Tuning a nanobody against an HxlR-family regulator

The starting design is a 113-residue nanobody that sits against several helices of a bacterial transcriptional regulator of the HxlR family. Its shape, its contacts and every change in binding described here are predictions, with no measurement behind them.

The target: MIKENLKKFELIEDCPVRSVLDRVGDKWSILVITILGECGTLRFNELNAVIGTISQKMLTVTLKTLEADGLISRKIYPQVPPRVEYSLTPLGESLLPAMSLLVDWALKNMPAIQASRKEYSQRKVLV

The starting nanobody: DVQLQASGGGSVQAGGSLRLSCVASQNILRFLALGWYRQVPGSQRERVALIVFDVILYAGSVEGRFTISRDNAKNSIYLQMNNLKPEDSAVYYCRASRNTVYWGQGTQVTVSS

Modelled complex:
Amino acid sequence: MIKENLKKFELIEDCPVRSVLDRVGDKWSILVITILGECGTLRFNELNAVIGTISQKMLTVTLKTLEADGLISRKIYPQVPPRVEYSLTPLGESLLPAMSLLVDWALKNMPAIQASRKEYSQRKVLV
Amino acid sequence: DVQLQASGGGSVQAGGSLRLSCVASQNILRFLALGWYRQVPGSQRERVALIVFDVILYAGSVEGRFTISRDNAKNSIYLQMNNLKPEDSAVYYCRASRNTVYWGQGTQVTVSS
């Protein structure tokens, strides 16, 4: 009984879906991957500018995690001053179709969501 | 499918101006990225100006001289090119993307000294 319960717990903790979502299921990772997919290669300051709402510290952490998971590549060109660029790897590119479905859904449905938010807020006032 | 028609290229002397236009066959609000690239023979296409998530990115070599804009009602994007230099001579391509990349056929810009 105890041994079997430990196996179930270990299988849940080793779930591939949860492991990936913990690392790349956040809004910053989704935005970085999507933007690199649409723009190609970008520098750090360009990514920061396009996202707009991310701190440099958080963007650094996000980029390190994505590089460690093999989803983006970081390239340094030995110039004066040095040029650092980020782009999707083939593995990162393979994730784009799934993320694009979410982005497309959001673009299509945002007017309906905004209408629902407004109606909900008005009903609270009238009660 | 999406078709992009670029126009407005031509020959000018250094210091001159040109305005490029690109008309899309579909609503440009469908795209996440819209912009202009250029290519000199024997080189890869390079990004000149891009609108992505309503943020504008310029290549360093054109910043302050070129201005990208769009007119959603006309399904068009534009590139106003001021203070042109001989090194700006290239074929200019408009680009639109949302998962799939679409290219225009290009328009030649030639800047003589």

Numbering runs sequentially along each chain, without an antibody scheme. The nanobody's CDR2 loop lays hydrophobic side chains over target Ile35, Cys39, Ala49 and Val50. CDR1 and CDR3 meet at target Glu38, and CDR3 continues to the helix bearing Ser100 and Asp104. From the framework, Arg47 hydrogen-bonds to the target backbone at Cys39 and Thr41 and pairs with Glu46.

The first mutant changes CDR3 Arg98 to Tyr, replacing a residue that forms a salt bridge with target Asp104. It is a poorer predicted binder than the starting design, which stays as the current lead. The tyrosine rests on target Leu107 and its backbone hydrogen-bonds to Glu38, but in this setting that apparently cannot make up for leaving Asp104 without its partner.

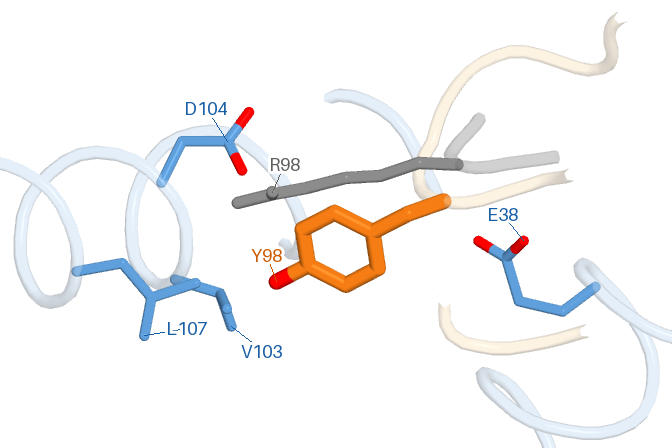
Arg98 to Tyr near target Glu38, Asp104 and Leu107, with the old side chain gray, the new one orange and target residues blue. Only one of the repeated predictions is pictured each time, with dashes for its possible hydrogen bonds; a bond that most other predictions lack is treated as absent in the text.

Next door, binder Asn99 hydrogen-bonds to target Ser100 and, through its backbone, to Glu38. Swapping Asn99 to Tyr improves the modelled interface, and this mutant becomes the current lead. The backbone bond survives, while the ring settles against target Thr34, Leu96, Met99, Ser100 and Val103 and the side chain hydrogen-bonds to Thr34. Covering this largely nonpolar patch probably outweighs the loss of the salt bridge between binder Arg47 and target Glu46.

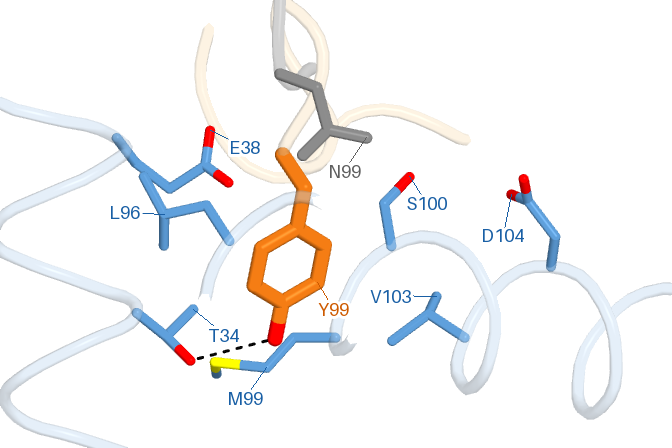
Asn99 to Tyr among target Thr34, Leu96, Met99, Ser100 and Val103.

In CDR2, Leu50 lies against target Cys39. Changing Leu50 to Tyr is predicted to destabilize the complex. The tyrosine still touches Cys39 but finds no new partner. The contacts do not explain the drop, though a broad, rigid ring may fit less well than leucine.

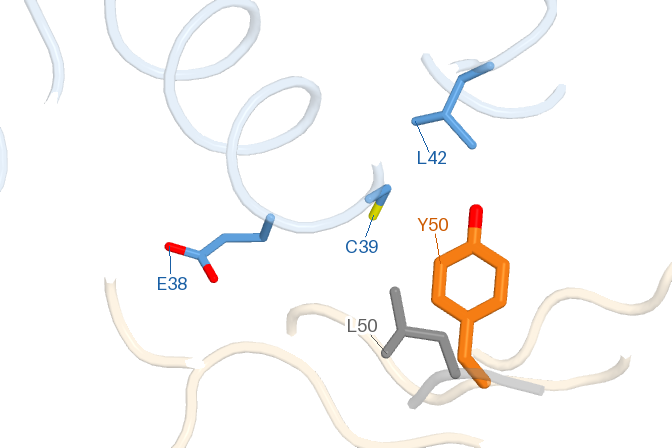
Leu50 to Tyr beside target Glu38, Cys39 and Leu42.

Binder Ser97 hydrogen-bonds to target Glu38, and the swap of Ser97 to Lys puts a positive charge by that acid. The mutant is predicted to bind worse. A salt bridge does form, but the nanobody shifts. Its Leu29 and Arg30 reach target Leu107, and Arg30 pairs with Asp104, while binder Leu32, Arg47 and Leu50 let go of target Glu38, Thr41 and Cys39, respectively. Lysine seems too long for the original arrangement.

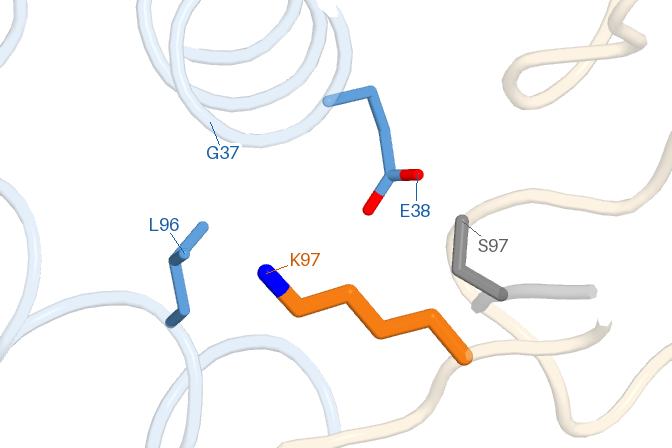
Ser97 to Lys near target Gly37, Glu38 and Leu96.

In the current lead, CDR2 Leu57 nestles against target Cys39, Glu46 and Val50. With Leu57 to Glu, the modelled interface deteriorates sharply. The glutamate keeps only Val50, and the nanobody slides, trading the same contacts as it did with Lys97. A carboxylate is likely unwelcome on a greasy surface that already has the target's Glu46 beside it.

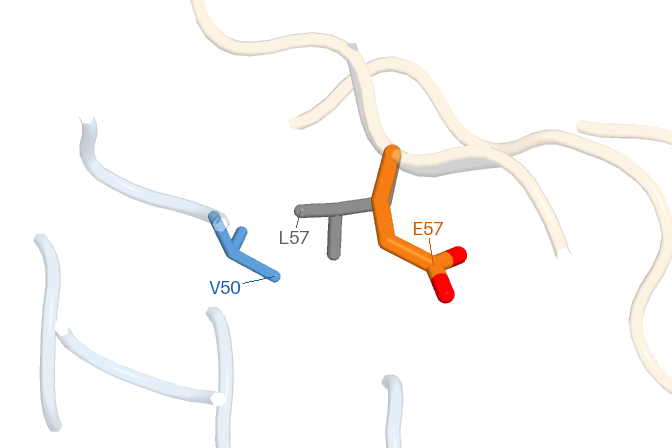
Leu57 to Glu near target Val50, with the earlier binder laid onto the mutant's pose.

Ala33 in CDR1 only grazes target Glu38. Swapping Ala33 to Ser leaves predicted binding about the same, and alanine is kept. The serine sits against Glu38 and hydrogen-bonds to it. That may be an even exchange, since both groups must give up bonds to water to pair with each other.

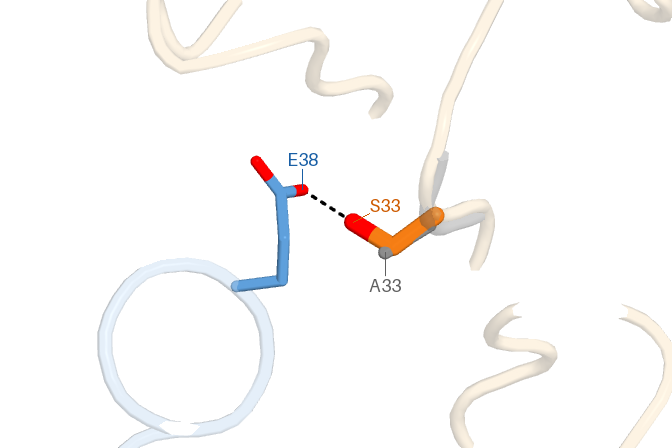
Ala33 to Ser beside target Glu38.

Binder Tyr99 spans the patch from target Thr34 to Val103, and the next mutant changes Tyr99 to Leu. It is a poorer predicted binder. Leucine retains the backbone bond to Glu38 but leans only on target Ser100, and the return of binder Arg47's salt bridge does not compensate. Hydrophobicity alone seems insufficient here without the ring's reach and breadth.

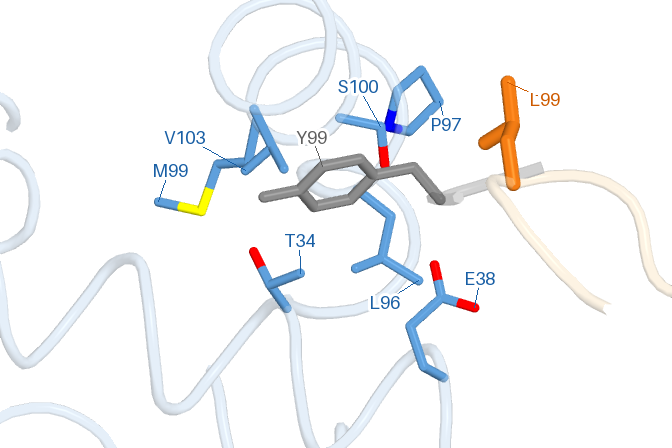
Tyr99 to Leu facing target Thr34, Leu96, Met99, Ser100 and Val103.

Now two swaps come together: Phe53 to Gln, at a residue touching target Ile35 and Val50, and Tyr99 to Glu, at the ring covering the Leu96 patch. The pair is predicted to bind worse. Gln53 has no lasting contact. Glu99 holds on to target Glu38 and Ser100 but brings its negative charge close to Asp104. Lost packing and repulsion could both contribute, and the two swaps' effects cannot be separated.

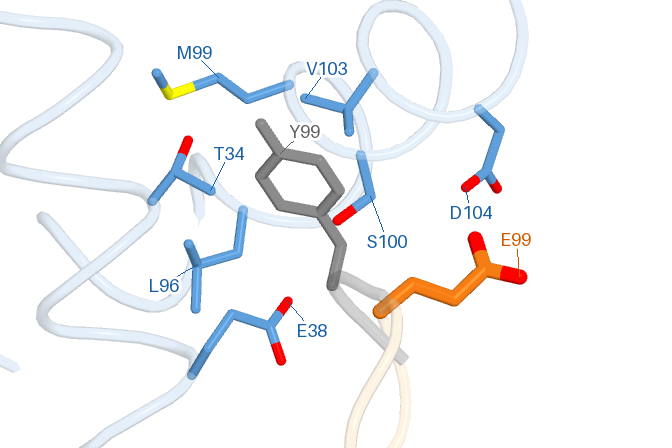
Tyr99 to Glu near target Thr34, Glu38, Ser100 and Asp104.

The binder's Thr100 just brushes the target's Ser100. Changing Thr100 to Lys makes no real difference to predicted binding, so threonine stays. The lysine finds no regular partner, which suggests that this position lies at the rim and mostly faces solvent.

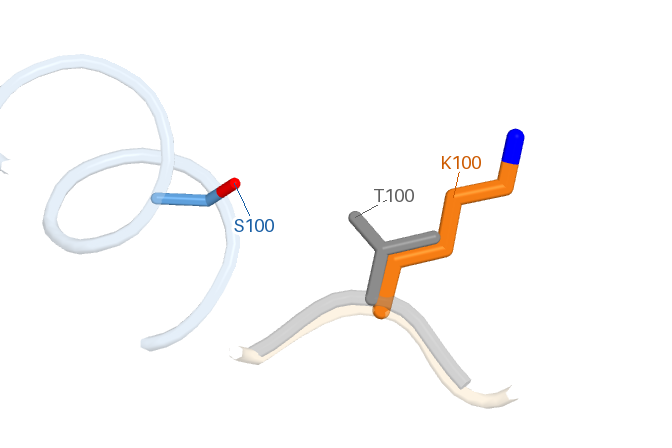
Thr100 to Lys near target Ser100.

Back at the contact with target Cys39, the swap is Leu50 to Ser. The modelled interface deteriorates. Serine makes no stable contact, and binder Arg47 also loses its hydrogen bond to the Cys39 backbone. A side chain this small and polar probably leaves a gap that leucine fills.

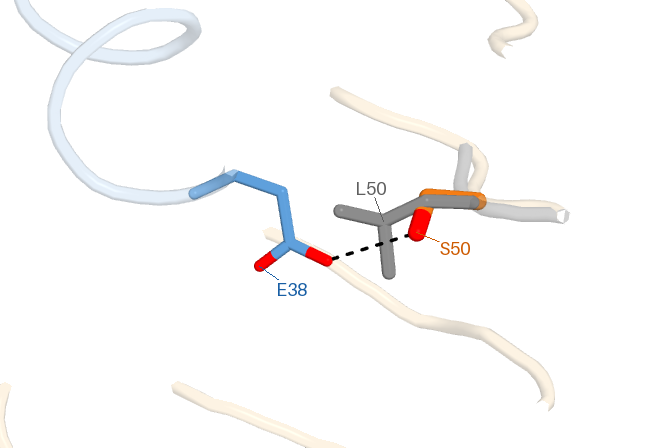
Leu50 to Ser near target Glu38, with the earlier binder laid onto the mutant's pose.

Another mutant changes Leu50 to Lys, setting a long, charged side chain where leucine meets target Cys39. It is a far poorer predicted binder. No reliable binding arrangement emerges, so there are no new contacts to read, though burying a charge would plausibly be costly. With tyrosine and serine also behind leucine, the site appears to favor a medium-sized hydrophobe.

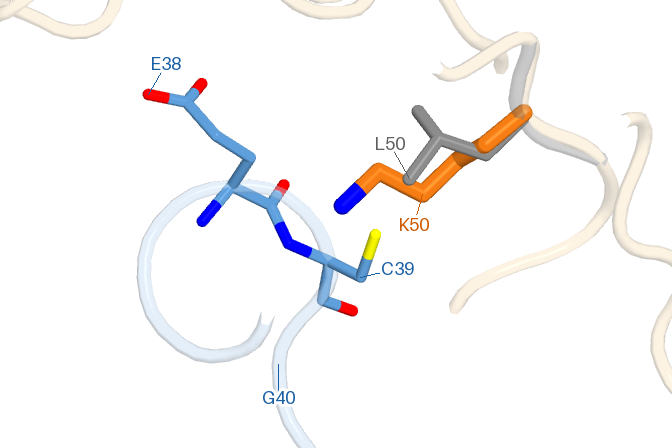
Leu50 to Lys laid onto the earlier design's pose, near target Glu38, Cys39 and Gly40.

Swapping Leu57 to Tyr places an aromatic ring where leucine touches target Cys39, Glu46 and Val50. This is predicted to destabilize the complex severely. The mutant cannot be placed on the target with confidence, so the cause is uncertain. Taken with the glutamate result, it suggests a snug nonpolar site that tolerates neither negative charge nor extra bulk.

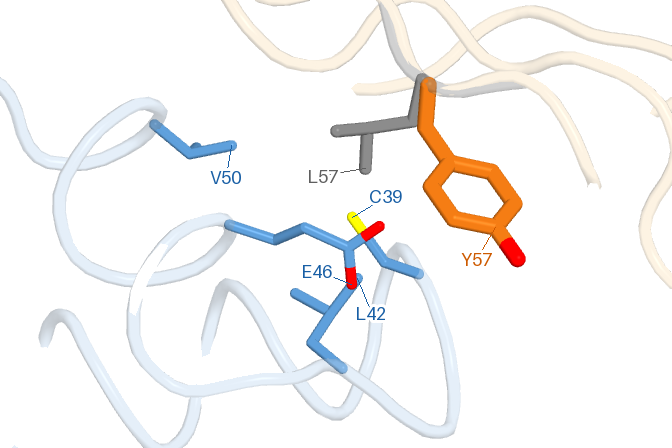
Leu57 to Tyr laid onto the earlier design's pose, near target Cys39, Leu42, Glu46 and Val50.

In the current lead, Arg98 pairs with target Asp104 and also rests on Leu107. With Arg98 to Lys, predicted binding hardly moves, and arginine is retained. Lysine preserves the salt bridge and drops the Leu107 contact, implying that engaging Asp104 is the more useful of the two.

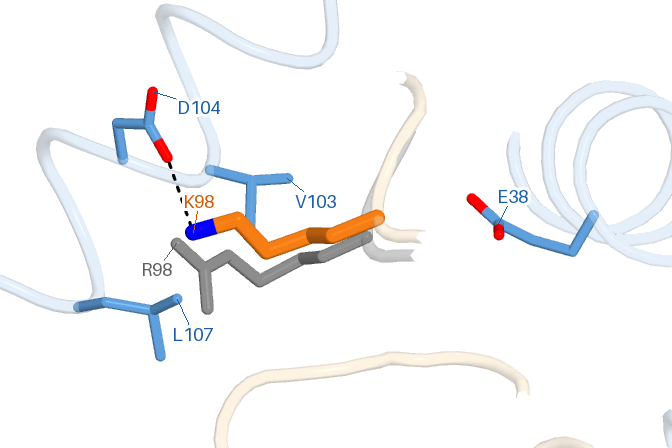
Arg98 to Lys near target Val103, Asp104 and Leu107.

The next mutant combines Leu32 to Asn with Arg95 to Lys. The leucine lies against target Glu38, and the arginine hydrogen-bonds to that residue's backbone. This is a better predicted binder and takes over as the current lead. Asn32 stays against Glu38 and adds a hydrogen bond, Lys95 keeps the backbone bond, and binder Phe53 picks up target Thr34. An amide is a plausible match for a carboxylate, but neither swap is tested alone, so the credit belongs to the pair.

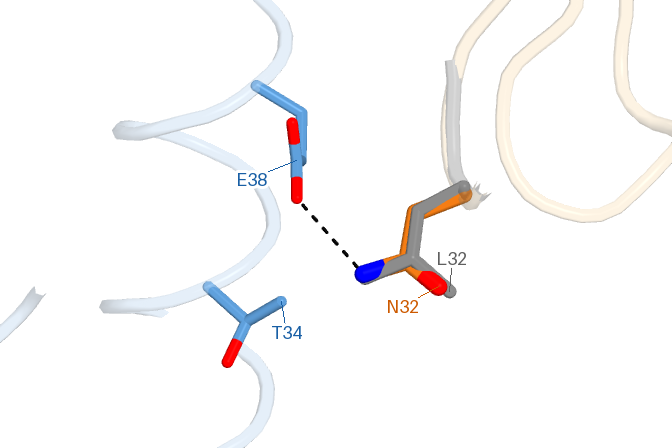
Leu32 to Asn beside target Thr34 and Glu38.

Binder Phe53 now touches target Thr34 and Ile35, while Tyr99 still covers the Leu96 patch. Changing Phe53 to Glu together with Tyr99 to Ala gives a mutant predicted to bind much worse. Glu53 has no persistent contact, and Ala99 scarcely reaches target Glu38 and Ser100. Elsewhere, binder Arg47, Leu57 and Ser97 lose contacts with target Cys39, Val50 and Glu38, respectively. Removing both rings probably loosens the whole interface, though each one's share is unknown.

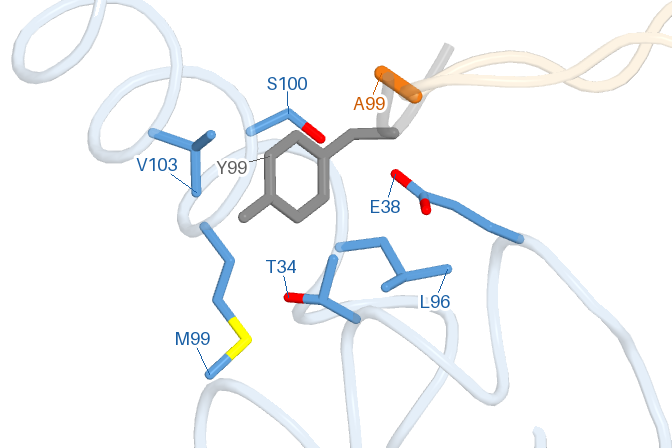
Tyr99 to Ala facing target Thr34, Glu38, Leu96 and Ser100.

Leu29 in CDR1 has no regular contact with the target in the current lead. Swapping Leu29 to Asp has little effect on the modelled interface and is not carried forward. The aspartate also stays clear of the target, which is presumably why so different a side chain is tolerated.

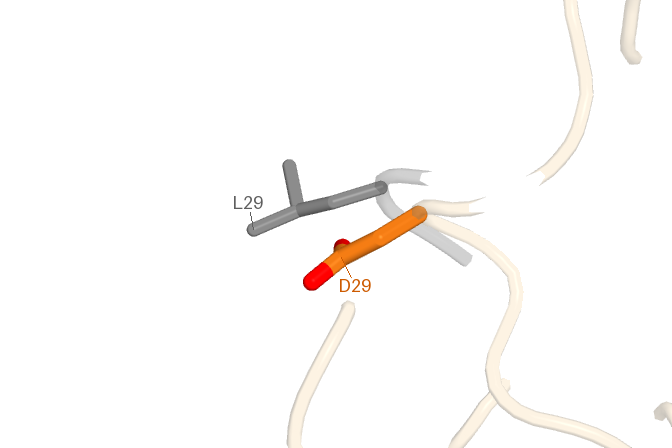
Leu29 to Asp, with no target residue close enough to draw.

Arg98 to Tyr comes up again, this time alongside binder Asn32, Lys95 and Tyr99, and once more it removes a salt bridge with target Asp104. Here it is predicted to stabilize the complex, and the mutant becomes the current lead. The tyrosine now hydrogen-bonds to Asp104, which it did not do in the starting design. Binder Ala33 and Ser97 close in on target Glu38, although Arg47 loses its bond to the Cys39 backbone and Tyr99 its bond to Thr34. The intervening swaps may position the loop so that tyrosine can take over as the partner of Asp104. An edit's value can depend on what surrounds it.

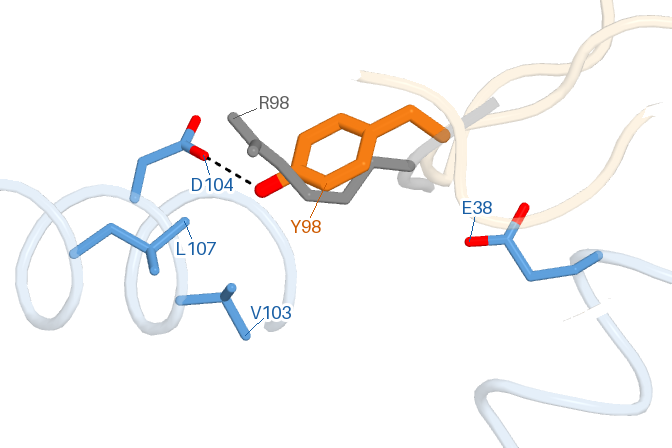
Arg98 to Tyr near target Glu38, Val103, Asp104 and Leu107.

That mutant is the best design overall. It carries Leu32 to Asn, Arg95 to Lys, Arg98 to Tyr and Asn99 to Tyr, and it is a far better predicted binder than the start, with a confidently modelled interface.

Its sequence: DVQLQASGGGSVQAGGSLRLSCVASQNILRFNALGWYRQVPGSQRERVALIVFDVILYAGSVEGRFTISRDNAKNSIYLQMNNLKPEDSAVYYCKASYYTVYWGQGTQVTVSS

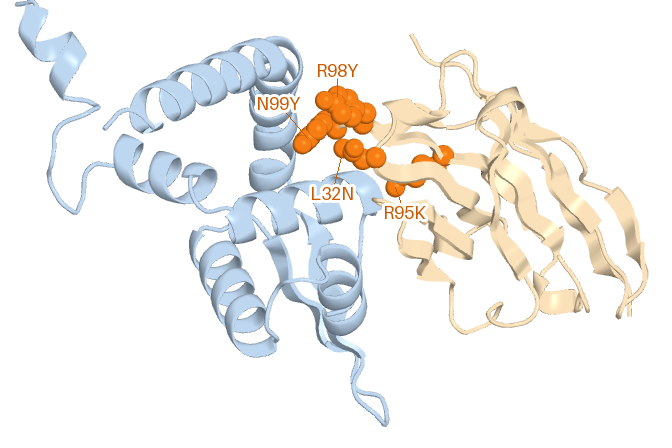
The whole final complex, with the target pale blue, the binder pale orange and the side chains that differ from the start as orange spheres.

The predictions favor a binder that surrounds target Glu38 with hydrogen bonds: compact polar residues at binder positions 32 and 97, Lys95 reaching the target's backbone, and the backbone of residue 99. They favor a large aromatic side chain at binder position 99 to cover target Thr34, Leu96, Met99, Ser100 and Val103. Position 98 does best when it engages target Asp104, through a positive charge or, in the final setting, a tyrosine hydrogen bond.

Over target Cys39 and Val50, the models prefer leucine at binder positions 50 and 57. The final design also keeps Val52 and Val55 on this surface, Phe53 on target Thr34 and Ile35, and framework Tyr37 and Arg47 bonded to the target backbone, with Arg47 paired to Glu46, though none of these is tested alone. Binder positions 29, 33 and 100 accept the swaps tried with little predicted change. What the predictions disfavor is charge or an aromatic ring at binder positions 50 and 57, a small polar residue at 50, a long lysine at 97, and a smaller or acidic side chain in place of Tyr99.